Nanobody variants against the HicA toxin of Dyadobacter

Target, the HicA toxin of a Dyadobacter toxin-antitoxin system (possibly one domain of it): MKARKSKDIQKALQKQGFESFTEKDHHQLHYLVVDGKKQAIFTYVGKAPLSPELMDTLSGQLQLSEEKMAESFFSGRLNPEKYVGMLREKEIIG

Starting nanobody, numbered sequentially rather than by an antibody scheme: QVQLVETGGGLVQAGGSLRLSCVASGGLSDNLFVGWFRQAPGKERDFVAGIALRSSDTYYQDSVKGRFTISRDNAKNTVYLQMNSLKPEDTAVYYCKAQPILSPDNTDNVNVWGRGTLVTVSS

Predicted starting complex, target first:
Amino acid sequence: MKARKSKDIQKALQKQGFESFTEKDHHQLHYLVVDGKKQAIFTYVGKAPLSPELMDTLSGQLQLSEEKMAESFFSGRLNPEKYVGMLREKEIIG
Amino acid sequence: QVQLVETGGGLVQAGGSLRLSCVASGGLSDNLFVGWFRQAPGKERDFVAGIALRSSDTYYQDSVKGRFTISRDNAKNTVYLQMNSLKPEDTAVYYCKAQPILSPDNTDNVNVWGRGTLVTVSS
């Protein structure tokens, strides 16, 4: 995985339907919302850039097992309907 | 290997209280975020509450805020969910989950669910 800045991670999460709690300056809880319901897909990230290894961990928390899809997710190229569709196909969400 | 076991579920009347425990077999590192989720029959797992163990910052779903409290024990191997003013709508299987806080100094790769504990709230 490519190393990424917190702002780019947060922008990608927002595009894909993640919302965040307004919280402490250091870390934010992000969680997926589908059809107005919070899903069991979440991540707790800070403002520091993430190394390639931490981006792999983050991708795993987001159920992005395929590197090409994960890179498309964080570059802003992944269609949100493809991400949610993948989660439904794998029965990770309903 | 870290394993999580939820305890404290049971049958309780509306307005009552229960305390759930999420007990970790290998202890809970401060590098983890621990969340409580619940799943009613035919529904997906829904977020309830979470705690970032390093900072003790807590997070709550709006429907449980003011009624539920998440906390950690002093021995650092258990996370609690205190549930007060219980309603029939709170009936579900409750799961805890642990996963890493993403920060540059964290190398923890724990990513585990517990097996769940049933909470039934009767009217």

All structures and binding effects described here were predicted by computation, not measured.

Variant 1 applied D57→E + I101→V to the starting nanobody. In CDR2, D57 had only grazed target Y44, while I101 in CDR3 lay against target H27 and Y44. Predicted affinity increased, and this variant became the reference. The longer E57 reached target K24, V101 kept the Y44 contact, and binder L102 gained a backbone hydrogen bond to target G46. An acid beside a lysine may have helped, as may a smaller side chain letting CDR3 settle, but the two edits were not tested separately.

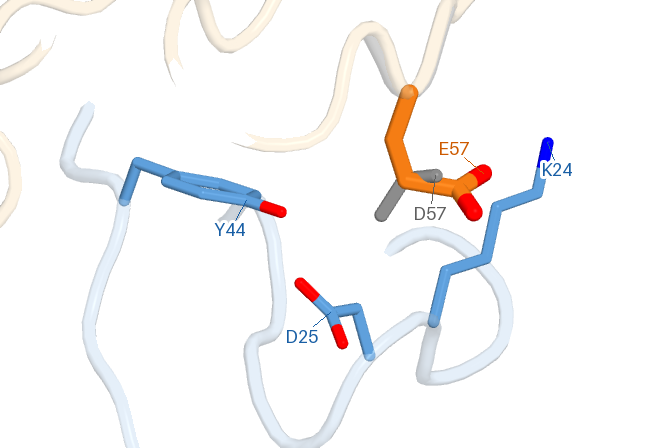
D57→E with target K24, D25 and Y44; close-ups show the old side chain in gray, the new one in orange and target residues in blue. Dashes in these pictures mark polar contacts in a single prediction; the text counts only contacts that most of the models share.

Variant 2 was F33→M + T58→Q. The ring of F33 in CDR1 rested on target L29, F42 and Y44, and the backbone of T58 in CDR2 hydrogen-bonded to target K24. Computed binding went down sharply. M33 touched the same residues, but Q58 made no stable contact, and binder Y59 came away from target K24 and Y44. A new salt bridge from binder D46 to target K37 did not compensate. Flexible methionine may have suited this aromatic patch less well than a ring, or CDR2 may have loosened.

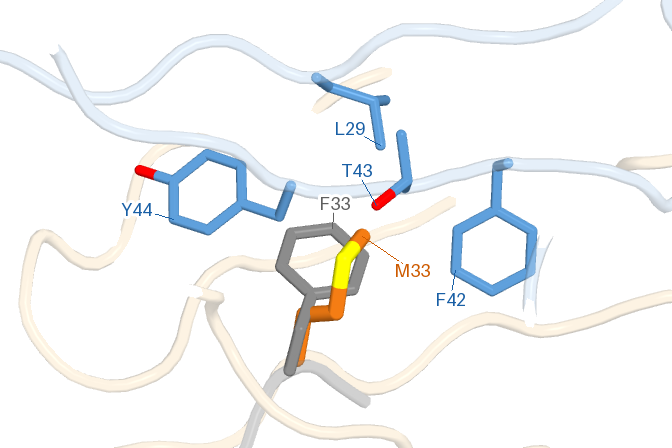
F33→M with target L29, F42, T43 and Y44.

Variant 3 made two CDR3 edits, Q99→R + L102→I. Q99 hydrogen-bonded to the backbone of target F42 and lay against target F42 and Q61. L102 paired its backbone with target Y44 and G46, and its side chain sat among target V45, L50, T57, L58 and Q61. The modelled interface deteriorated greatly. R99 added a hydrogen bond to the backbone of target Q61, but I102 missed target L58, and binder T58 and Y59 left target K24. Isoleucine branches nearer the backbone than leucine and perhaps filled the pocket poorly; a charge beside target F42 could also have been costly.

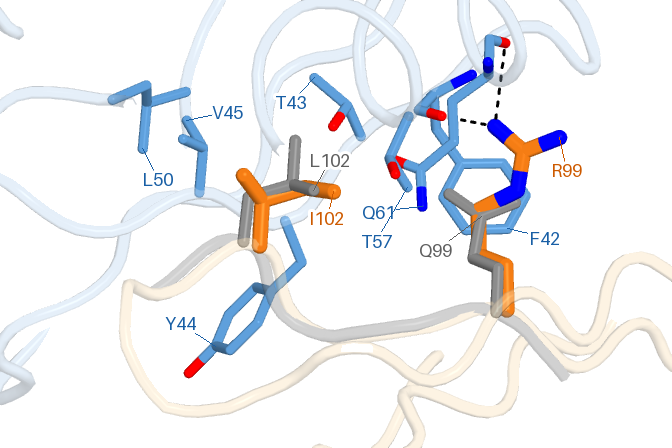
Q99→R + L102→I with target F42, T43, Y44, V45, L50, T57 and Q61.

Variant 4 carried A52→M + P104→L. A52 in CDR2 touched target Y44, and P104 in CDR3 touched target A48. The pair was predicted to destabilize the complex substantially. M52 still met Y44, but L104 only brushed target L54. Binder L102 lost target V45 and binder F47 lost target L29, despite new framework contacts with target K37 and K38. Proline may have held CDR3 in shape, and there may have been little room beyond alanine at 52.

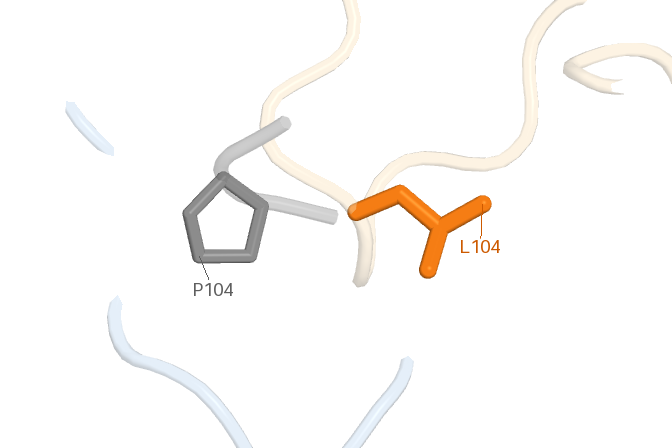
P104→L, with the old binder laid onto the new pose and no target residue near enough to draw.

Variant 5 combined K97→M + L102→A in CDR3. K97 lay against target F42, and L102 filled the pocket around target V45, L50 and L58. Predicted affinity fell steeply. No reliable binding pose emerged, so new contacts could not be assigned. Alanine would leave most of that pocket empty, a plausible cause, although the edit at 97 may have contributed.

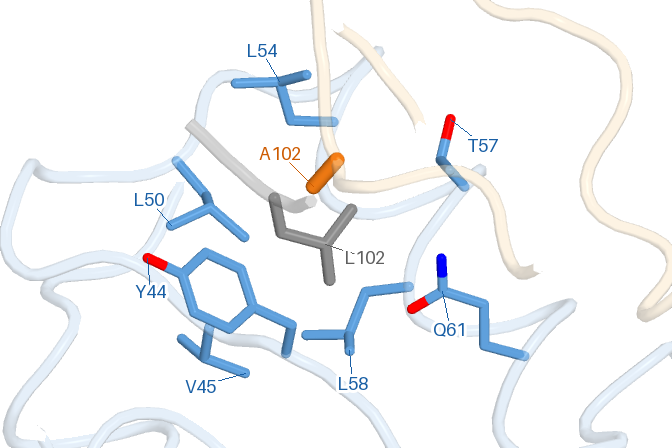
L102→A with target Y44, V45, L50, L54, T57, L58 and Q61.

In variant 6, Q99→H + V101→T, the old glutamine had contacted target F42 and Q61 and the valine target Y44. Computed binding dropped a long way. H99 stayed on F42 and hydrogen-bonded to target Q61, but gave up the bond to the F42 backbone. T101 remained on Y44, while binder T58 and Y59 lost target K24 and Y59 lost its hydrogen bond to Y44. Threonine resembles valine in shape, so its hydroxyl may have been unwelcome against the aromatic ring, though histidine could equally have been responsible.

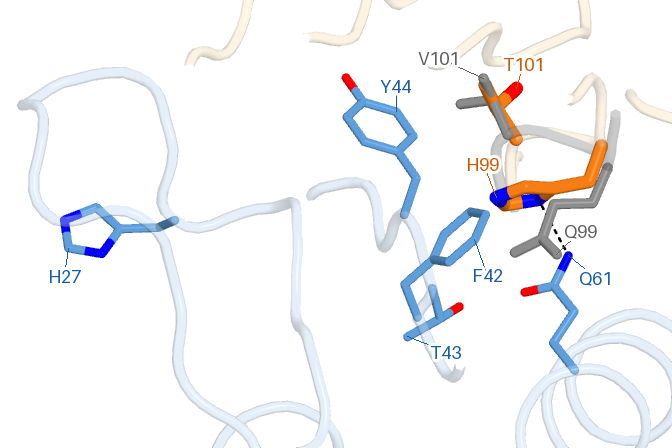
Q99→H + V101→T with target H27, F42, T43, Y44 and Q61.

Variant 7 introduced F33→L + A52→L, where F33 had spanned target L29, F42 and Y44 and A52 had touched Y44. The result was a much poorer modelled interface. L33 reached only F42. L52 kept Y44, but binder E57 and Y59 lost target K24, and the hydrogen bond from Y59 to Y44 disappeared. Leucine apparently covered less of the patch than phenylalanine, and added bulk at 52 may have displaced CDR2.

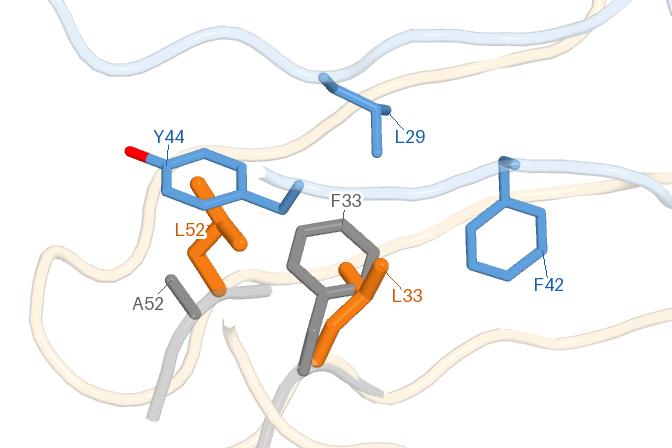
F33→L + A52→L with target L29, F42 and Y44.

Variant 8 was T58→G + L102→S. T58 had offered its backbone to target K24, and L102 had occupied the pocket beside target L50 and L58. These edits were predicted to destabilize the complex severely, and the pose was too uncertain to read. A small polar serine would be a poor match for a largely hydrophobic pocket, and glycine may have made CDR2 more mobile.

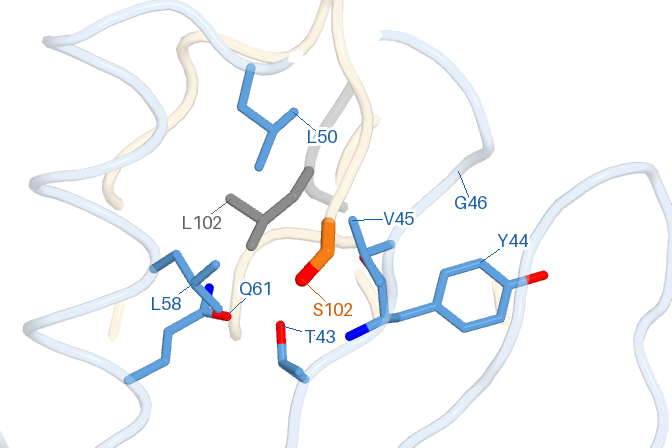
L102→S laid onto the earlier design's pose, with target T43, Y44, V45, G46, L50, L58 and Q61.

Variant 9 paired F33→H + Y59→I. F33 sat on target L29, F42 and Y44; Y59 in CDR2 lay against target F21, K24, L29 and Y44 and hydrogen-bonded to Y44. Predicted affinity was essentially unchanged, and the reference was kept. The nanobody shifted, with H33 retaining the old contacts and adding a hydrogen bond to target Y31, and I59 meeting target F21, L29, Y31 and K38. Binder E44 gained target I92 and I93, and binder D46 formed a salt bridge with target K37. Binder F47 left target F21 and L29, and binder A52 left Y44. Gains and losses seemingly balanced, and histidine's flat ring may have stood in for phenylalanine.

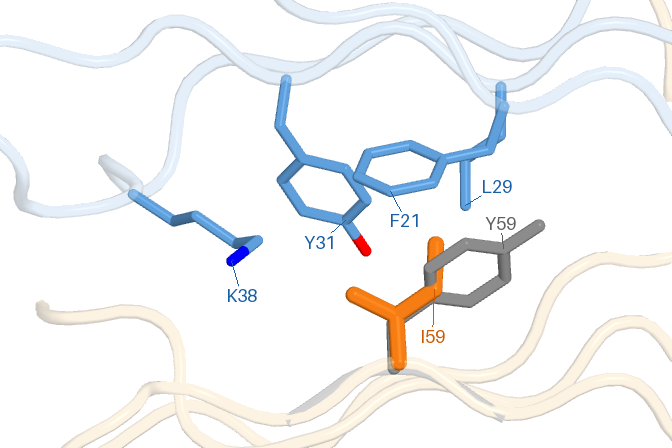
Y59→I with target F21, L29, Y31 and K38, the old binder laid onto the new pose.

Variant 10 changed adjacent CDR3 residues, L102→V + S103→G. L102 sat in its pocket, whereas S103 barely reached target H27 and L54. Computed binding went down markedly. V102 kept both backbone hydrogen bonds and touched target V45, L50, L54 and L58, but no longer target T57 or Q61. G103 made little contact, and binder T58 and Y59 lost target K24. The backbone pairing thus seemed insufficient with a shorter side chain, although glycine may also have slackened the loop.

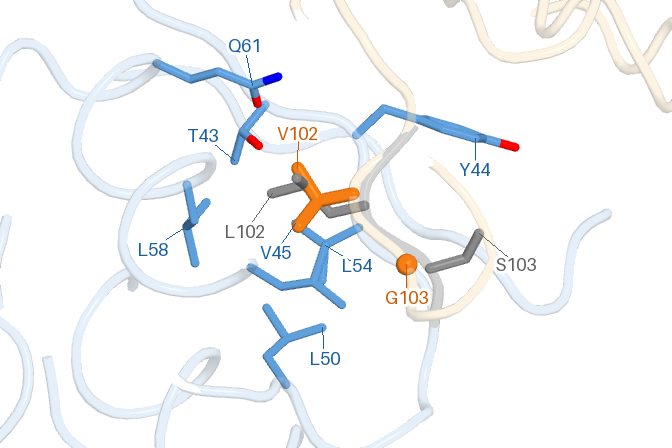
L102→V + S103→G with target T43, Y44, V45, L50, L54, L58 and Q61.

Variant 11, L102→P + S103→G, again replaced the leucine paired with target Y44 and G46 and its lightly engaged neighbor. The modelled interface deteriorated badly. P102 touched target Y44, L50, L58 and Q61, but both backbone hydrogen bonds were gone, as were the CDR2 contacts with target K24. Proline has no amide hydrogen to donate and restricts the backbone, which probably explained the broken pairing.

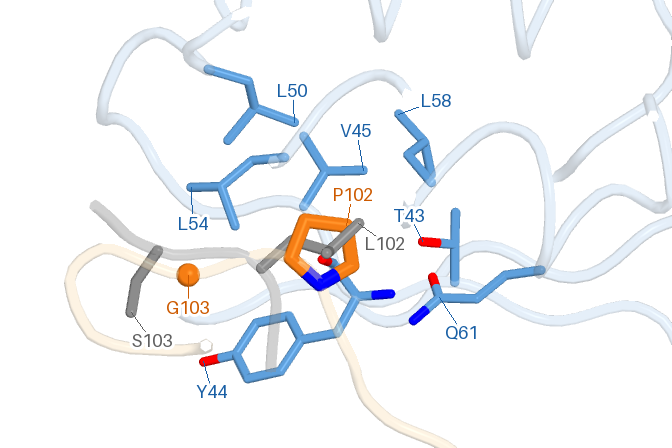
L102→P + S103→G with target T43, Y44, V45, L50, L54, L58 and Q61.

Variant 12 was L102→W + P104→L, at the leucine in the pocket and the proline on target A48. A large decrease in predicted affinity followed, with no dependable pose. Tryptophan may have been too big for the pocket, but P104→L had also appeared in unfavorable variant 4, so the cause remained open.

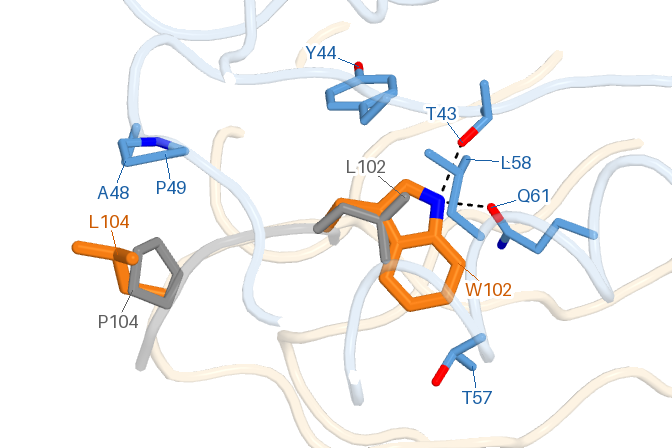
L102→W + P104→L with target T43, Y44, A48, P49, T57, L58 and Q61.

Variant 13 carried F33→W + P104→W. F33 had covered target L29, F42 and Y44, and P104 had rested on target A48. Computed binding fell heavily, and the nanobody could not be placed with confidence. With no contacts to examine, crowding by either tryptophan or loss of proline's rigidity could only be suspected.

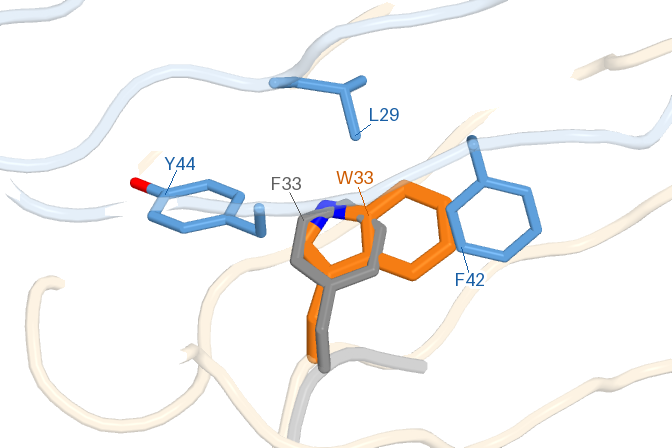
F33→W with target L29, F42 and Y44.

Variant 14 was Q99→L + P100→R in CDR3. Q99 contacted target F42 and Q61 and hydrogen-bonded to the F42 backbone, while the backbone of P100 hydrogen-bonded to target Q61. The edits were predicted to stabilize the complex greatly, making this variant the new reference. Both hydrogen bonds vanished: L99 lay on F42 and R100 only skimmed target Y44. The pose shifted, bringing binder E44 onto target I92 and I93 and binder D46 into a salt bridge with target K37. Binder F47 left target F21 and L29, and binder A52 left Y44. Variant 9 had shown these same exchanges without benefit, so they did not explain the gain by themselves. Leucine may have suited the F42 ring better than a polar residue, or removing proline may have let CDR3 reseat.

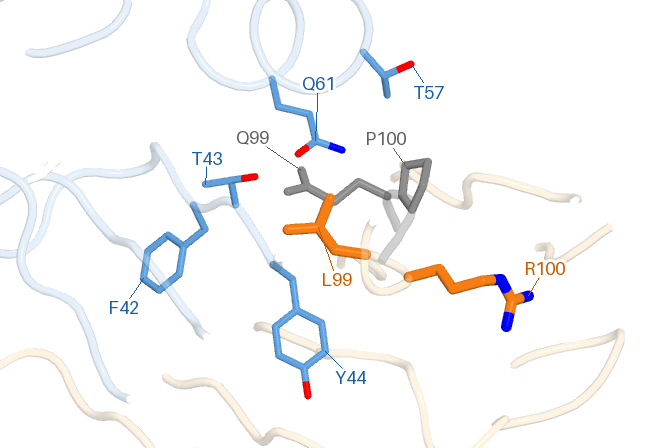
Q99→L + P100→R with target F42, T43, Y44, T57 and Q61.

Variant 15 applied V101→I + L102→V to the new reference. In this pose V101 touched target H27, Y44 and V45, and L102 contacted target L50 and L58 while keeping its backbone pairing. Predicted affinity decreased. I101 added target G46 and binder L99 gained target Q61, but V102 traded target L58 for target L54 and T57, and binder R54 no longer lay against target D25. As in variant 10, valine may have been too short to replace leucine.

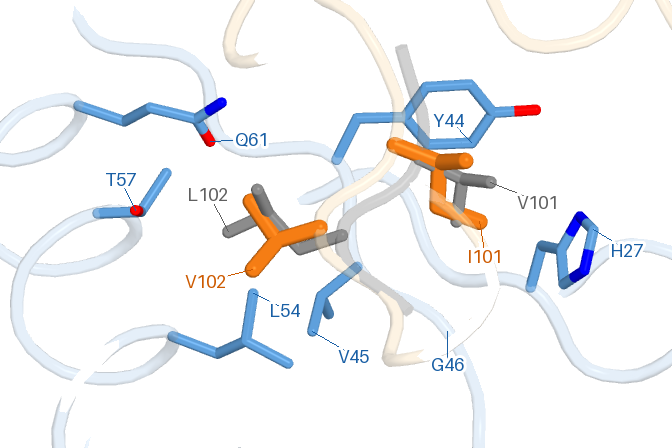
V101→I + L102→V with target H27, Y44, V45, G46, L54, T57 and Q61.

Variant 16 was F33→V + L102→W, replacing the ring on target L29, F42 and Y44 and the leucine against target L50 and L58. The modelled interface deteriorated drastically, leaving no credible pose. Valine was probably too small for the first site, tryptophan too large for the second, or both.

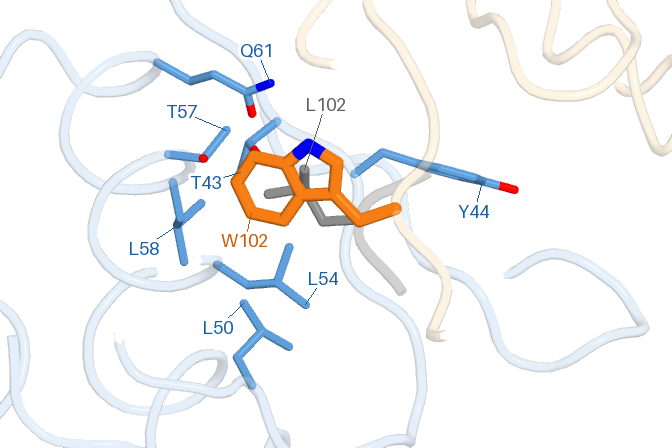
L102→W with target T43, Y44, L50, L54, T57, L58 and Q61.

The best design overall was variant 14, carrying D57→E + Q99→L + P100→R + I101→V. Its computed binding was far above that of the starting nanobody, and its interface was predicted with confidence.

Final sequence: QVQLVETGGGLVQAGGSLRLSCVASGGLSDNLFVGWFRQAPGKERDFVAGIALRSSETYYQDSVKGRFTISRDNAKNTVYLQMNSLKPEDTAVYYCKALRVLSPDNTDNVNVWGRGTLVTVSS

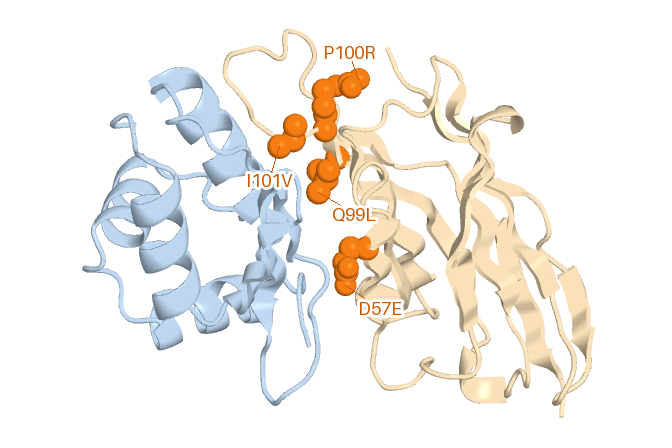
The final complex, with the target in pale blue, the binder in pale orange and side chains that differ from the start as orange spheres.

Because edits always came in pairs, preferences at single positions were inferred. The predictions favored leucine at binder 102, with its side chain on target L50 and L58 and its backbone paired with target Y44 and G46. They also favored a modest flat ring at binder 33 over target L29, F42 and Y44, leucine at 99 on target F42 together with arginine for proline at 100, valine at 101 on target Y44, and proline at 104 beside target A48. Around this core, the final model placed binder Y59 and E57 on target F21, with Y59 and S55 hydrogen-bonding to target E23. Salt bridges joined binder R54 to target D25 and binder D46 to target K37.

The predictions disfavored every replacement tried at binder 102, whether smaller, differently branched, polar, cyclic or larger. They also disfavored variants with non-aromatic residues or tryptophan at 33, bulk at 52, arginine or histidine at 99, or replacements of T58 or P104. Overall they favored well-fitted hydrophobic side chains and intact backbone pairing over extra hydrogen bonds to target Q61.